Client: My target is the glycerol operon regulatory protein from Actinomycetes: MSQTVDRALSILPLLARGPADLGQVAARLGVHKSTALRLLRTLHEHGLVHRQQDQRYRLGARLFALAHEAAESLDVREVAHPHLVRLNEETGHTVHLAVREGDEVLYIDKVESRYPVRMYSRIGRPVAVTVAAVAKVVLADLPEPELHALTARLDYPRYTPRSTPDAAAFRAELATVREQGWAADLGGHEESINCVAAPVRGPDGRVAAALSVSAPSVVVTAEELLALLPRVRAAARAAGDDYRGTAPPKTT

My starting design is a 65-residue minibinder: MSLQEMIWEARALFYGGDLDGLIEMIDEITQYILDNSDEITEGDVEKFLFLVAIFYALEQFRNAR

Modelled complex:
């Protein structure tokens, strides 16, 4: 591990023990004060540290917010996983769980198809947000001003002839998804792959994650996959029920 | 490997439970950012800070056992 990474990461545990001035931070890091000040200024600009009136530094509120979001993603994954496994056992198809991180939607859990067919999804990688069924479920829940701003800044790649062509088409599709409570991707990313997805809802009624089934059209038609929608919605609801039942009380 | 690919790998290591791999990848990303600071977007910094917060949260869970 490089000394630079160790030094940067050491600022956070140091400040967790209590406020520290620039000299104390520099001494702990083993660097000149000018170097420590540059690191602290960057962390301050991103809300990870706060400079008090007495010129001492402490942990910023944004660090705790980010850590809380990460913990929630692990909690929803842990709770949802048995439901992904059961849905895979019932259908034989690939099952995914996805969450929003900023402007991206990420797969955070996957149960592979029981058939000898591979899907090109990987944990921790963003989905194709303008076409992916899980992304439509997650993004449809956004407040209108945020949804409008996000859709306006996205690129609209033409993966297939069925890909969402522009922001106006995408917003219309998201409005439909919001009303019906599920989404599909019928050849929008890959012509031979279909997906259906449903929301896992958290304690505040907001979408905490999206749960999906995906299959190649050579294995199951779009109509046959859509016929599984009641099972997908039931699994997502059950995961949501369990998540809401185990979520700790929110702190202010 | 690009910064974007390193961030993707770090997320995969986190959700896969490979803590040693995650630490190594955070080290590589940090060094890449320091070596290429004039090419790094604000969005790249945000993604990296999220990974640091994830790592810190994970360390707290392990130490709180």

How does it sit?

Consultant: On the binder's first helix, Arg11 forms salt bridges with target Glu101 and Glu104, while Phe14 and Tyr15 meet target Leu74. The second helix touches the target's N-terminus, and the third lies along a largely nonpolar helical surface. All structures and binding outcomes here come from computation rather than measurement.

Client: Does mutating lysine 47 to leucine hurt binding?

Consultant: Yes, it is predicted to hurt. This third-helix lysine pairs with target Glu104, a salt bridge leucine cannot make. That may explain the loss, though the variant has no reliable pose.

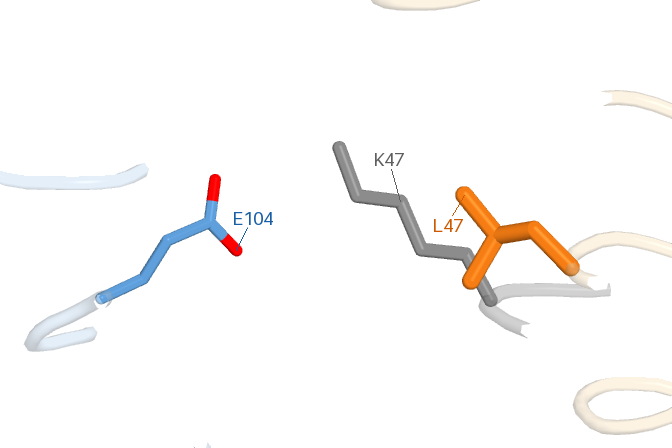
Lysine 47 to leucine near target Glu104, with the old side chain gray, the new one orange and target residues blue. Here and below, any dashes link polar atoms that lie close in one sampled model; a bond that most other predictions lack is treated as absent in the text.

Client: Alanine 53 to phenylalanine: keep or toss?

Consultant: Toss; predicted binding worsens. The third-helix alanine rests against target Leu66. The variant cannot be placed with confidence, but a ring may be too large for a space that suits a methyl group.

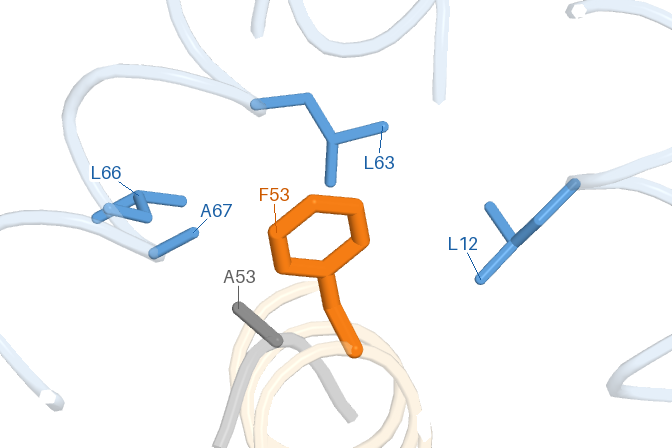
Alanine 53 to phenylalanine, with target Leu12, Leu63, Leu66 and Ala67.

Client: Weaker or stronger with leucine 49 to tryptophan?

Consultant: Neither, in the model. From the third helix, leucine touches target His46 and Leu48; tryptophan keeps Leu48 and trades His46 for Arg62 and Leu63. Packing also appears elsewhere, yet brings no clear advantage, so leucine stays.

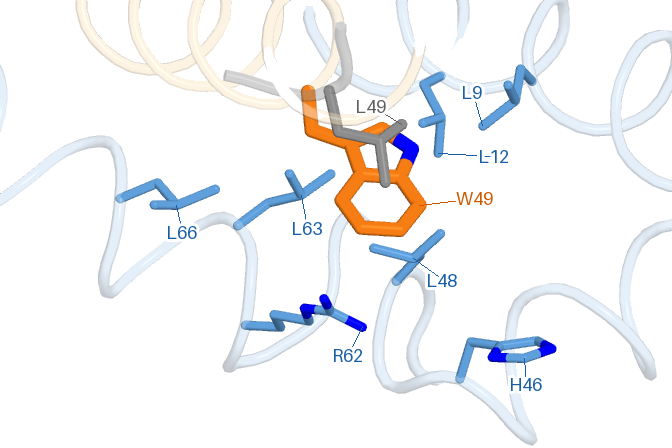
Leucine 49 to tryptophan, with target His46, Leu48, Arg62 and Leu63.

Client: Should I prioritize alanine 53 to tyrosine?

Consultant: No; expected binding falls. No dependable pose emerges, but tyrosine probably crowds the spot where alanine meets target Leu66, as phenylalanine may.

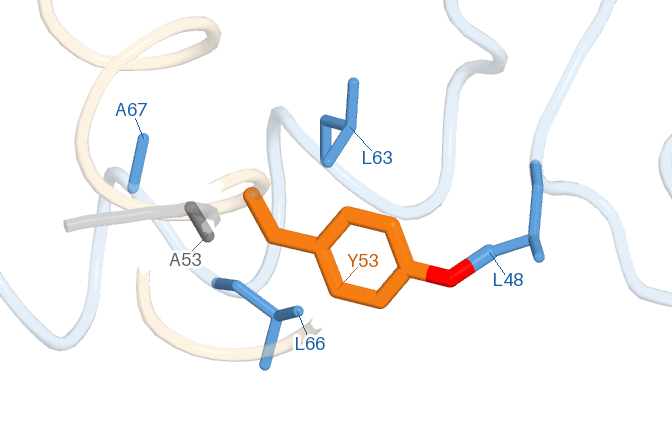
Alanine 53 to tyrosine, with target Leu48, Leu63, Leu66 and Ala67.

Client: Which way does binding move with tyrosine 15 to arginine?

Consultant: Sharply downward, by prediction. The first-helix ring lies against target Leu74, Ile108 and Ile123. Arginine's placement is uncertain, but it presumably sacrifices that packing and brings a charge to a greasy patch.

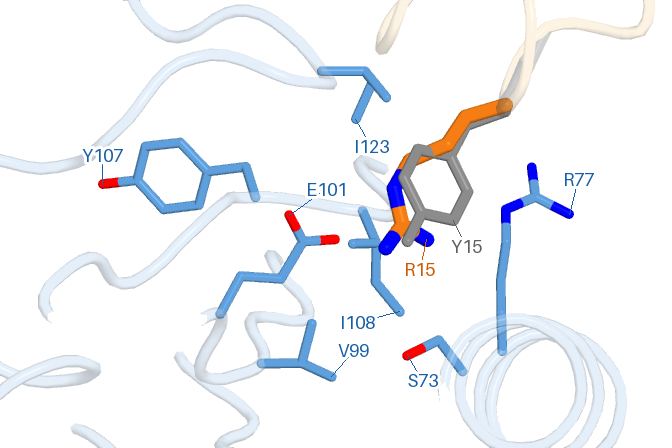
Tyrosine 15 to arginine, laid onto the earlier design's pose, with target Ser73, Arg77, Ile108 and Ile123.

Client: Good or bad for binding: alanine 53 to glutamate?

Consultant: Bad, the prediction says. Alanine's contact with target Leu66 gives way to an uncertain pose. Either the added size or the cost of burying a charge could be responsible.

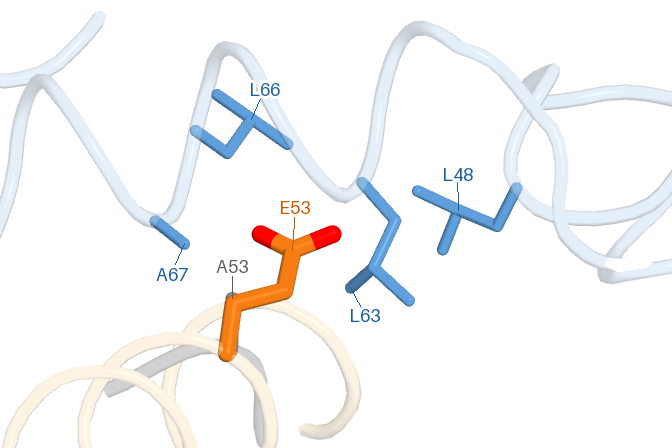
Alanine 53 to glutamate, with target Leu48, Leu63, Leu66 and Ala67.

Client: Does alanine 53 to glutamine hurt?

Consultant: Yes, modelled binding weakens, again without a trustworthy pose. Glutamine is neutral, so charge alone cannot explain this position. Every replacement is larger than alanine, which suggests limited room beside target Leu66.

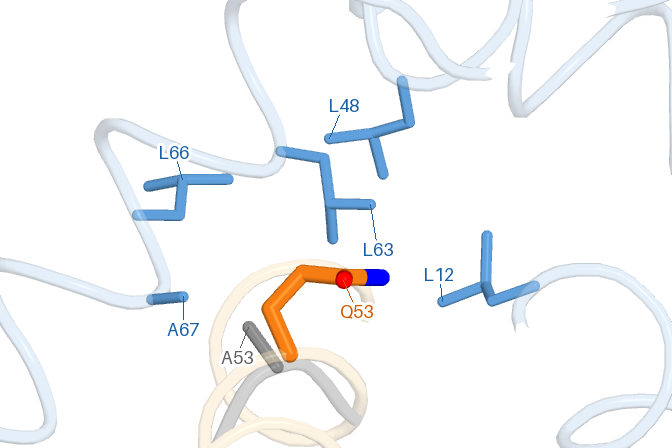
Alanine 53 to glutamine, with target Leu12, Leu63, Leu66 and Ala67.

Client: Aspartate 27 to asparagine: keep or toss?

Consultant: Either; predicted binding is about the same. The second-helix aspartate hydrogen-bonds to target Ser2 and touches Val5, whereas asparagine only grazes both. Those contacts seem dispensable, and the starting design remains the incumbent.

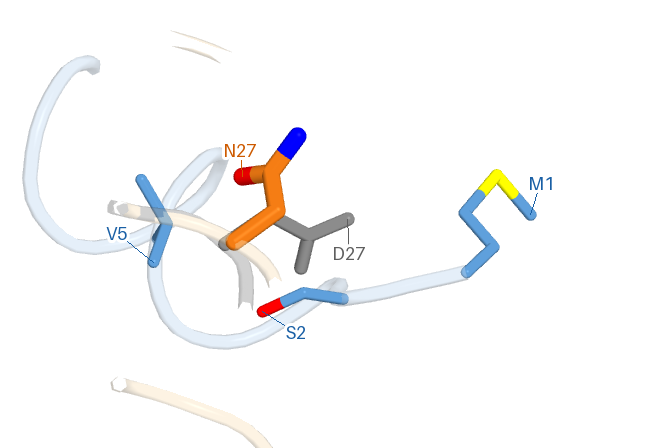
Aspartate 27 to asparagine, with target Met1, Ser2 and Val5.

Client: Weaker or stronger with phenylalanine 55 to glutamine?

Consultant: Much stronger in the prediction, making this variant the incumbent. The third-helix phenylalanine hardly reaches target Leu9, while glutamine settles against target Ala16. Binder Leu34 and Val52 also gain contacts with target Ser10 and Pro13, respectively. Removing a bulky, poorly engaged ring may let the helices seat better.

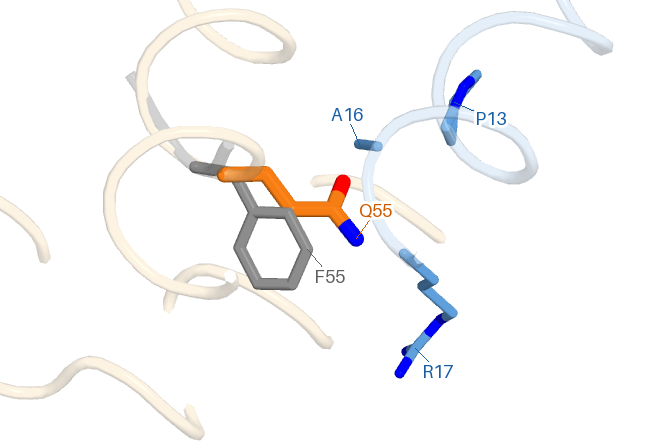
Phenylalanine 55 to glutamine, with the old binder laid onto the new pose beside target Pro13, Ala16 and Arg17.

Client: Should I prioritize adding isoleucine 54 to methionine?

Consultant: Yes; computed binding rises greatly, and the incumbent now carries both mutations. On the third helix, isoleucine rests on target Ala70, while methionine only brushes Ala70 and Glu101, so local contacts don't explain the gain. Elsewhere, binder Tyr15 gains a hydrogen bond to target Ser73, binder Leu34 meets target Asp6, and the backbones of binder Ser37 and target Met1 hydrogen-bond. Perhaps the flexible, unbranched side chain permits a better overall fit.

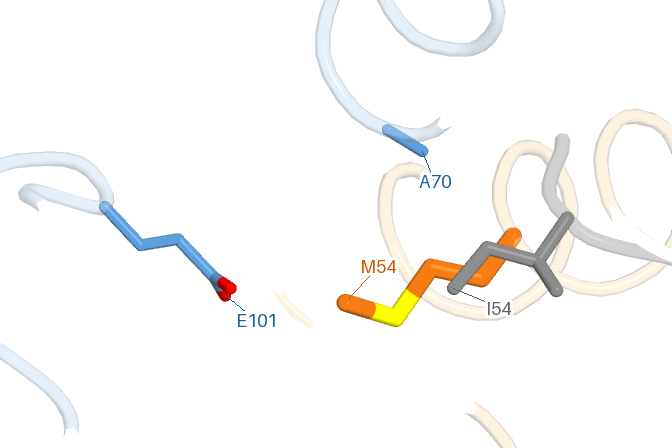
Isoleucine 54 to methionine, with target Ala70 and Glu101.

Client: Which way does binding move with phenylalanine 48 to tyrosine?

Consultant: No real shift from the incumbent is predicted. Either ring reaches from the third helix to target Leu9 and Pro13, and the hydroxyl appears to add little.

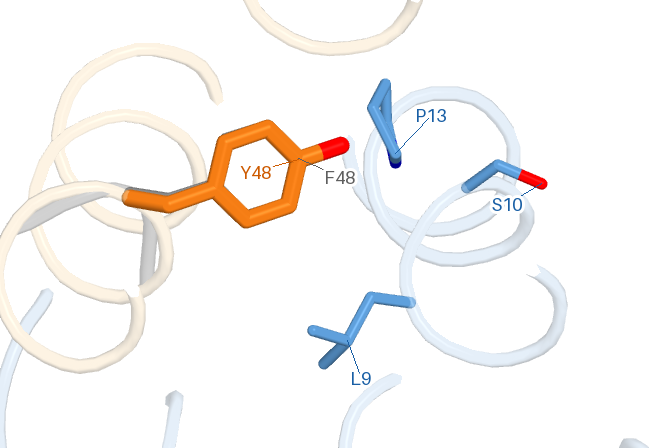
Phenylalanine 48 to tyrosine, with target Leu9, Ser10 and Pro13.

Client: Good or bad: phenylalanine 50 to arginine?

Consultant: Neither, as modelled. This third-helix ring contacts target Leu66, Glu69, Ala70 and Glu101. Arginine keeps Leu66 and Glu101 and forms a salt bridge with Glu69, while binder Arg11 gains a hydrogen bond to the backbone of target Gly124. However, binder Lys47 loses its salt bridge and binder Ser37 its backbone bond, so gains and losses may cancel.

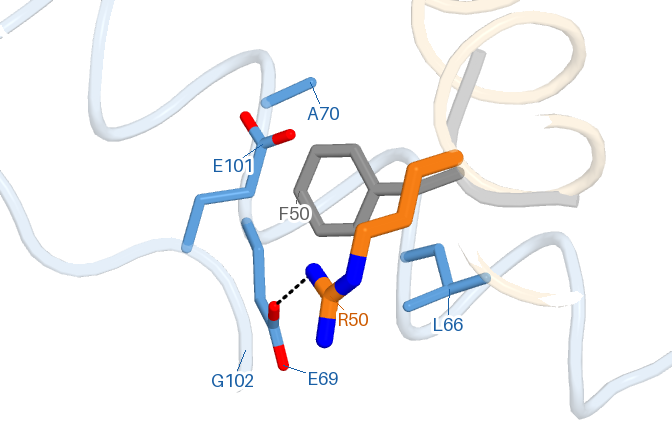
Phenylalanine 50 to arginine, with target Leu66, Glu69, Ala70 and Glu101.

Client: Does glutamine 55 to valine hurt?

Consultant: No, predicted binding is essentially unchanged. In the incumbent, glutamine touches target Ala16 and hydrogen-bonds to the backbone of target Pro13. Valine keeps only the Ala16 contact, suggesting that the earlier gain owes more to shedding phenylalanine than to adding an amide.

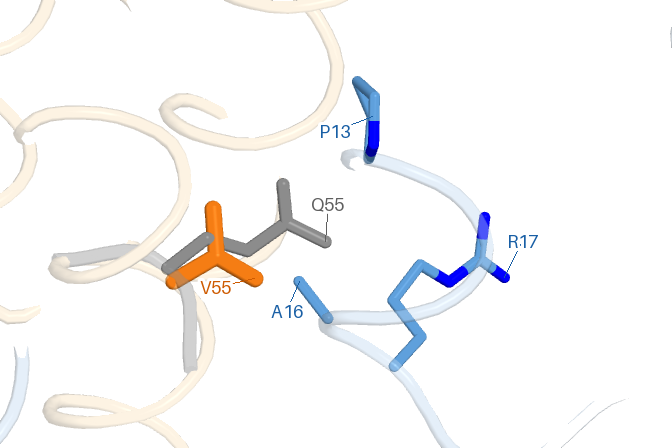
Glutamine 55 to valine, with target Pro13, Ala16 and Arg17.

Client: Glutamate 59 to glutamine: keep or toss?

Consultant: Either; expected binding holds level, so the incumbent stands. This third-helix position exchanges a salt bridge with target Arg17 for a hydrogen bond to the backbone of target Ala16, against which binder Gln55 no longer packs. The charge appears optional.

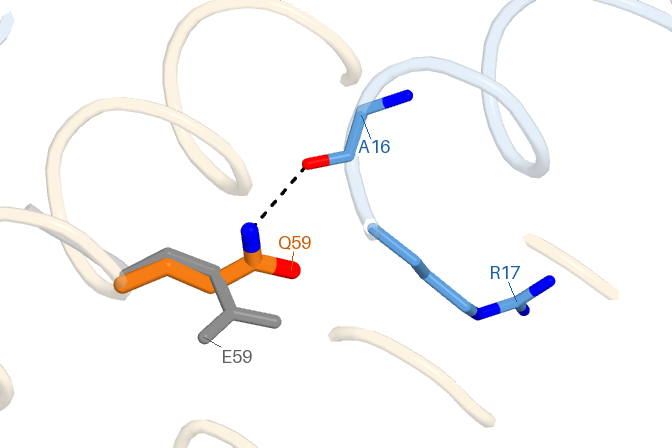
Glutamate 59 to glutamine, with target Ala16 and Arg17.

Client: Weaker or stronger with phenylalanine 50 to methionine?

Consultant: Neither, by prediction. Methionine preserves the ring's contacts with target Leu66, Ala70 and Glu101, dropping only Glu69. A flexible nonpolar chain apparently serves as well as an aromatic one.

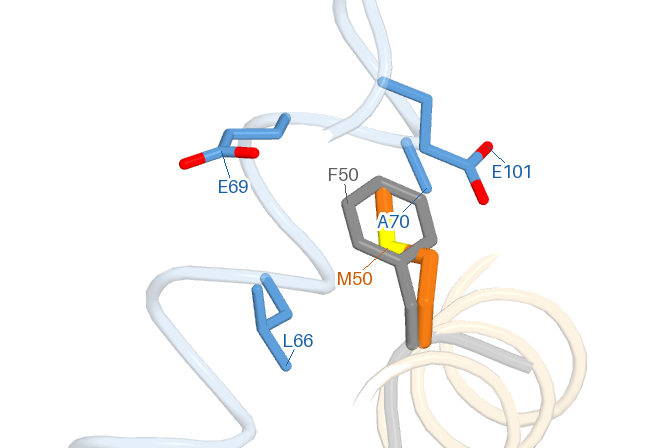
Phenylalanine 50 to methionine, with target Leu66, Glu69, Ala70 and Glu101.

Client: Should I prioritize tryptophan 8 to aspartate?

Consultant: There is no particular reason to; computed binding stays about level. The first-helix tryptophan lies against Arg125 and Pro126 in a target loop. Aspartate loses the proline but forms a salt bridge with the arginine, which plausibly compensates.

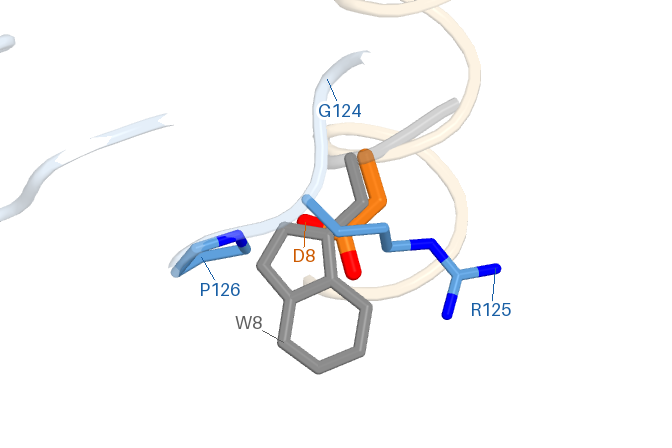
Tryptophan 8 to aspartate, with target Gly124, Arg125 and Pro126.

Client: Which design is best overall?

Consultant: The incumbent, combining phenylalanine 55 to glutamine with isoleucine 54 to methionine. It has a confidently modelled interface and is predicted to bind far better than the start.

Its sequence is: MSLQEMIWEARALFYGGDLDGLIEMIDEITQYILDNSDEITEGDVEKFLFLVAMQYALEQFRNAR

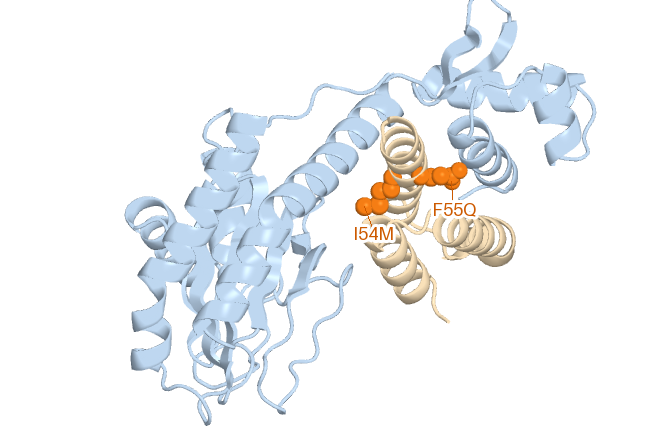
The final complex, with the target pale blue, the binder pale orange and side chains that differ from the start as orange spheres.

Client: So what does this target want from a binder?

Consultant: The predictions favor aromatic Tyr15 against target Leu74, Ile108 and Ile123, and tiny Ala53 against target Leu66. They prefer lysine to leucine at binder position 47, opposite target Glu104, although one variant loses that salt bridge without a net penalty. The large gains come on the third helix, from methionine at 54 and glutamine at 55, where valine does about as well.

Binder positions 8, 27, 48, 49, 50 and 59 tolerate the alternatives tried, and a new contact alone does not ensure better predicted binding. The predictions argue against arginine at 15, extra bulk at 53, branched isoleucine at 54 and phenylalanine at 55.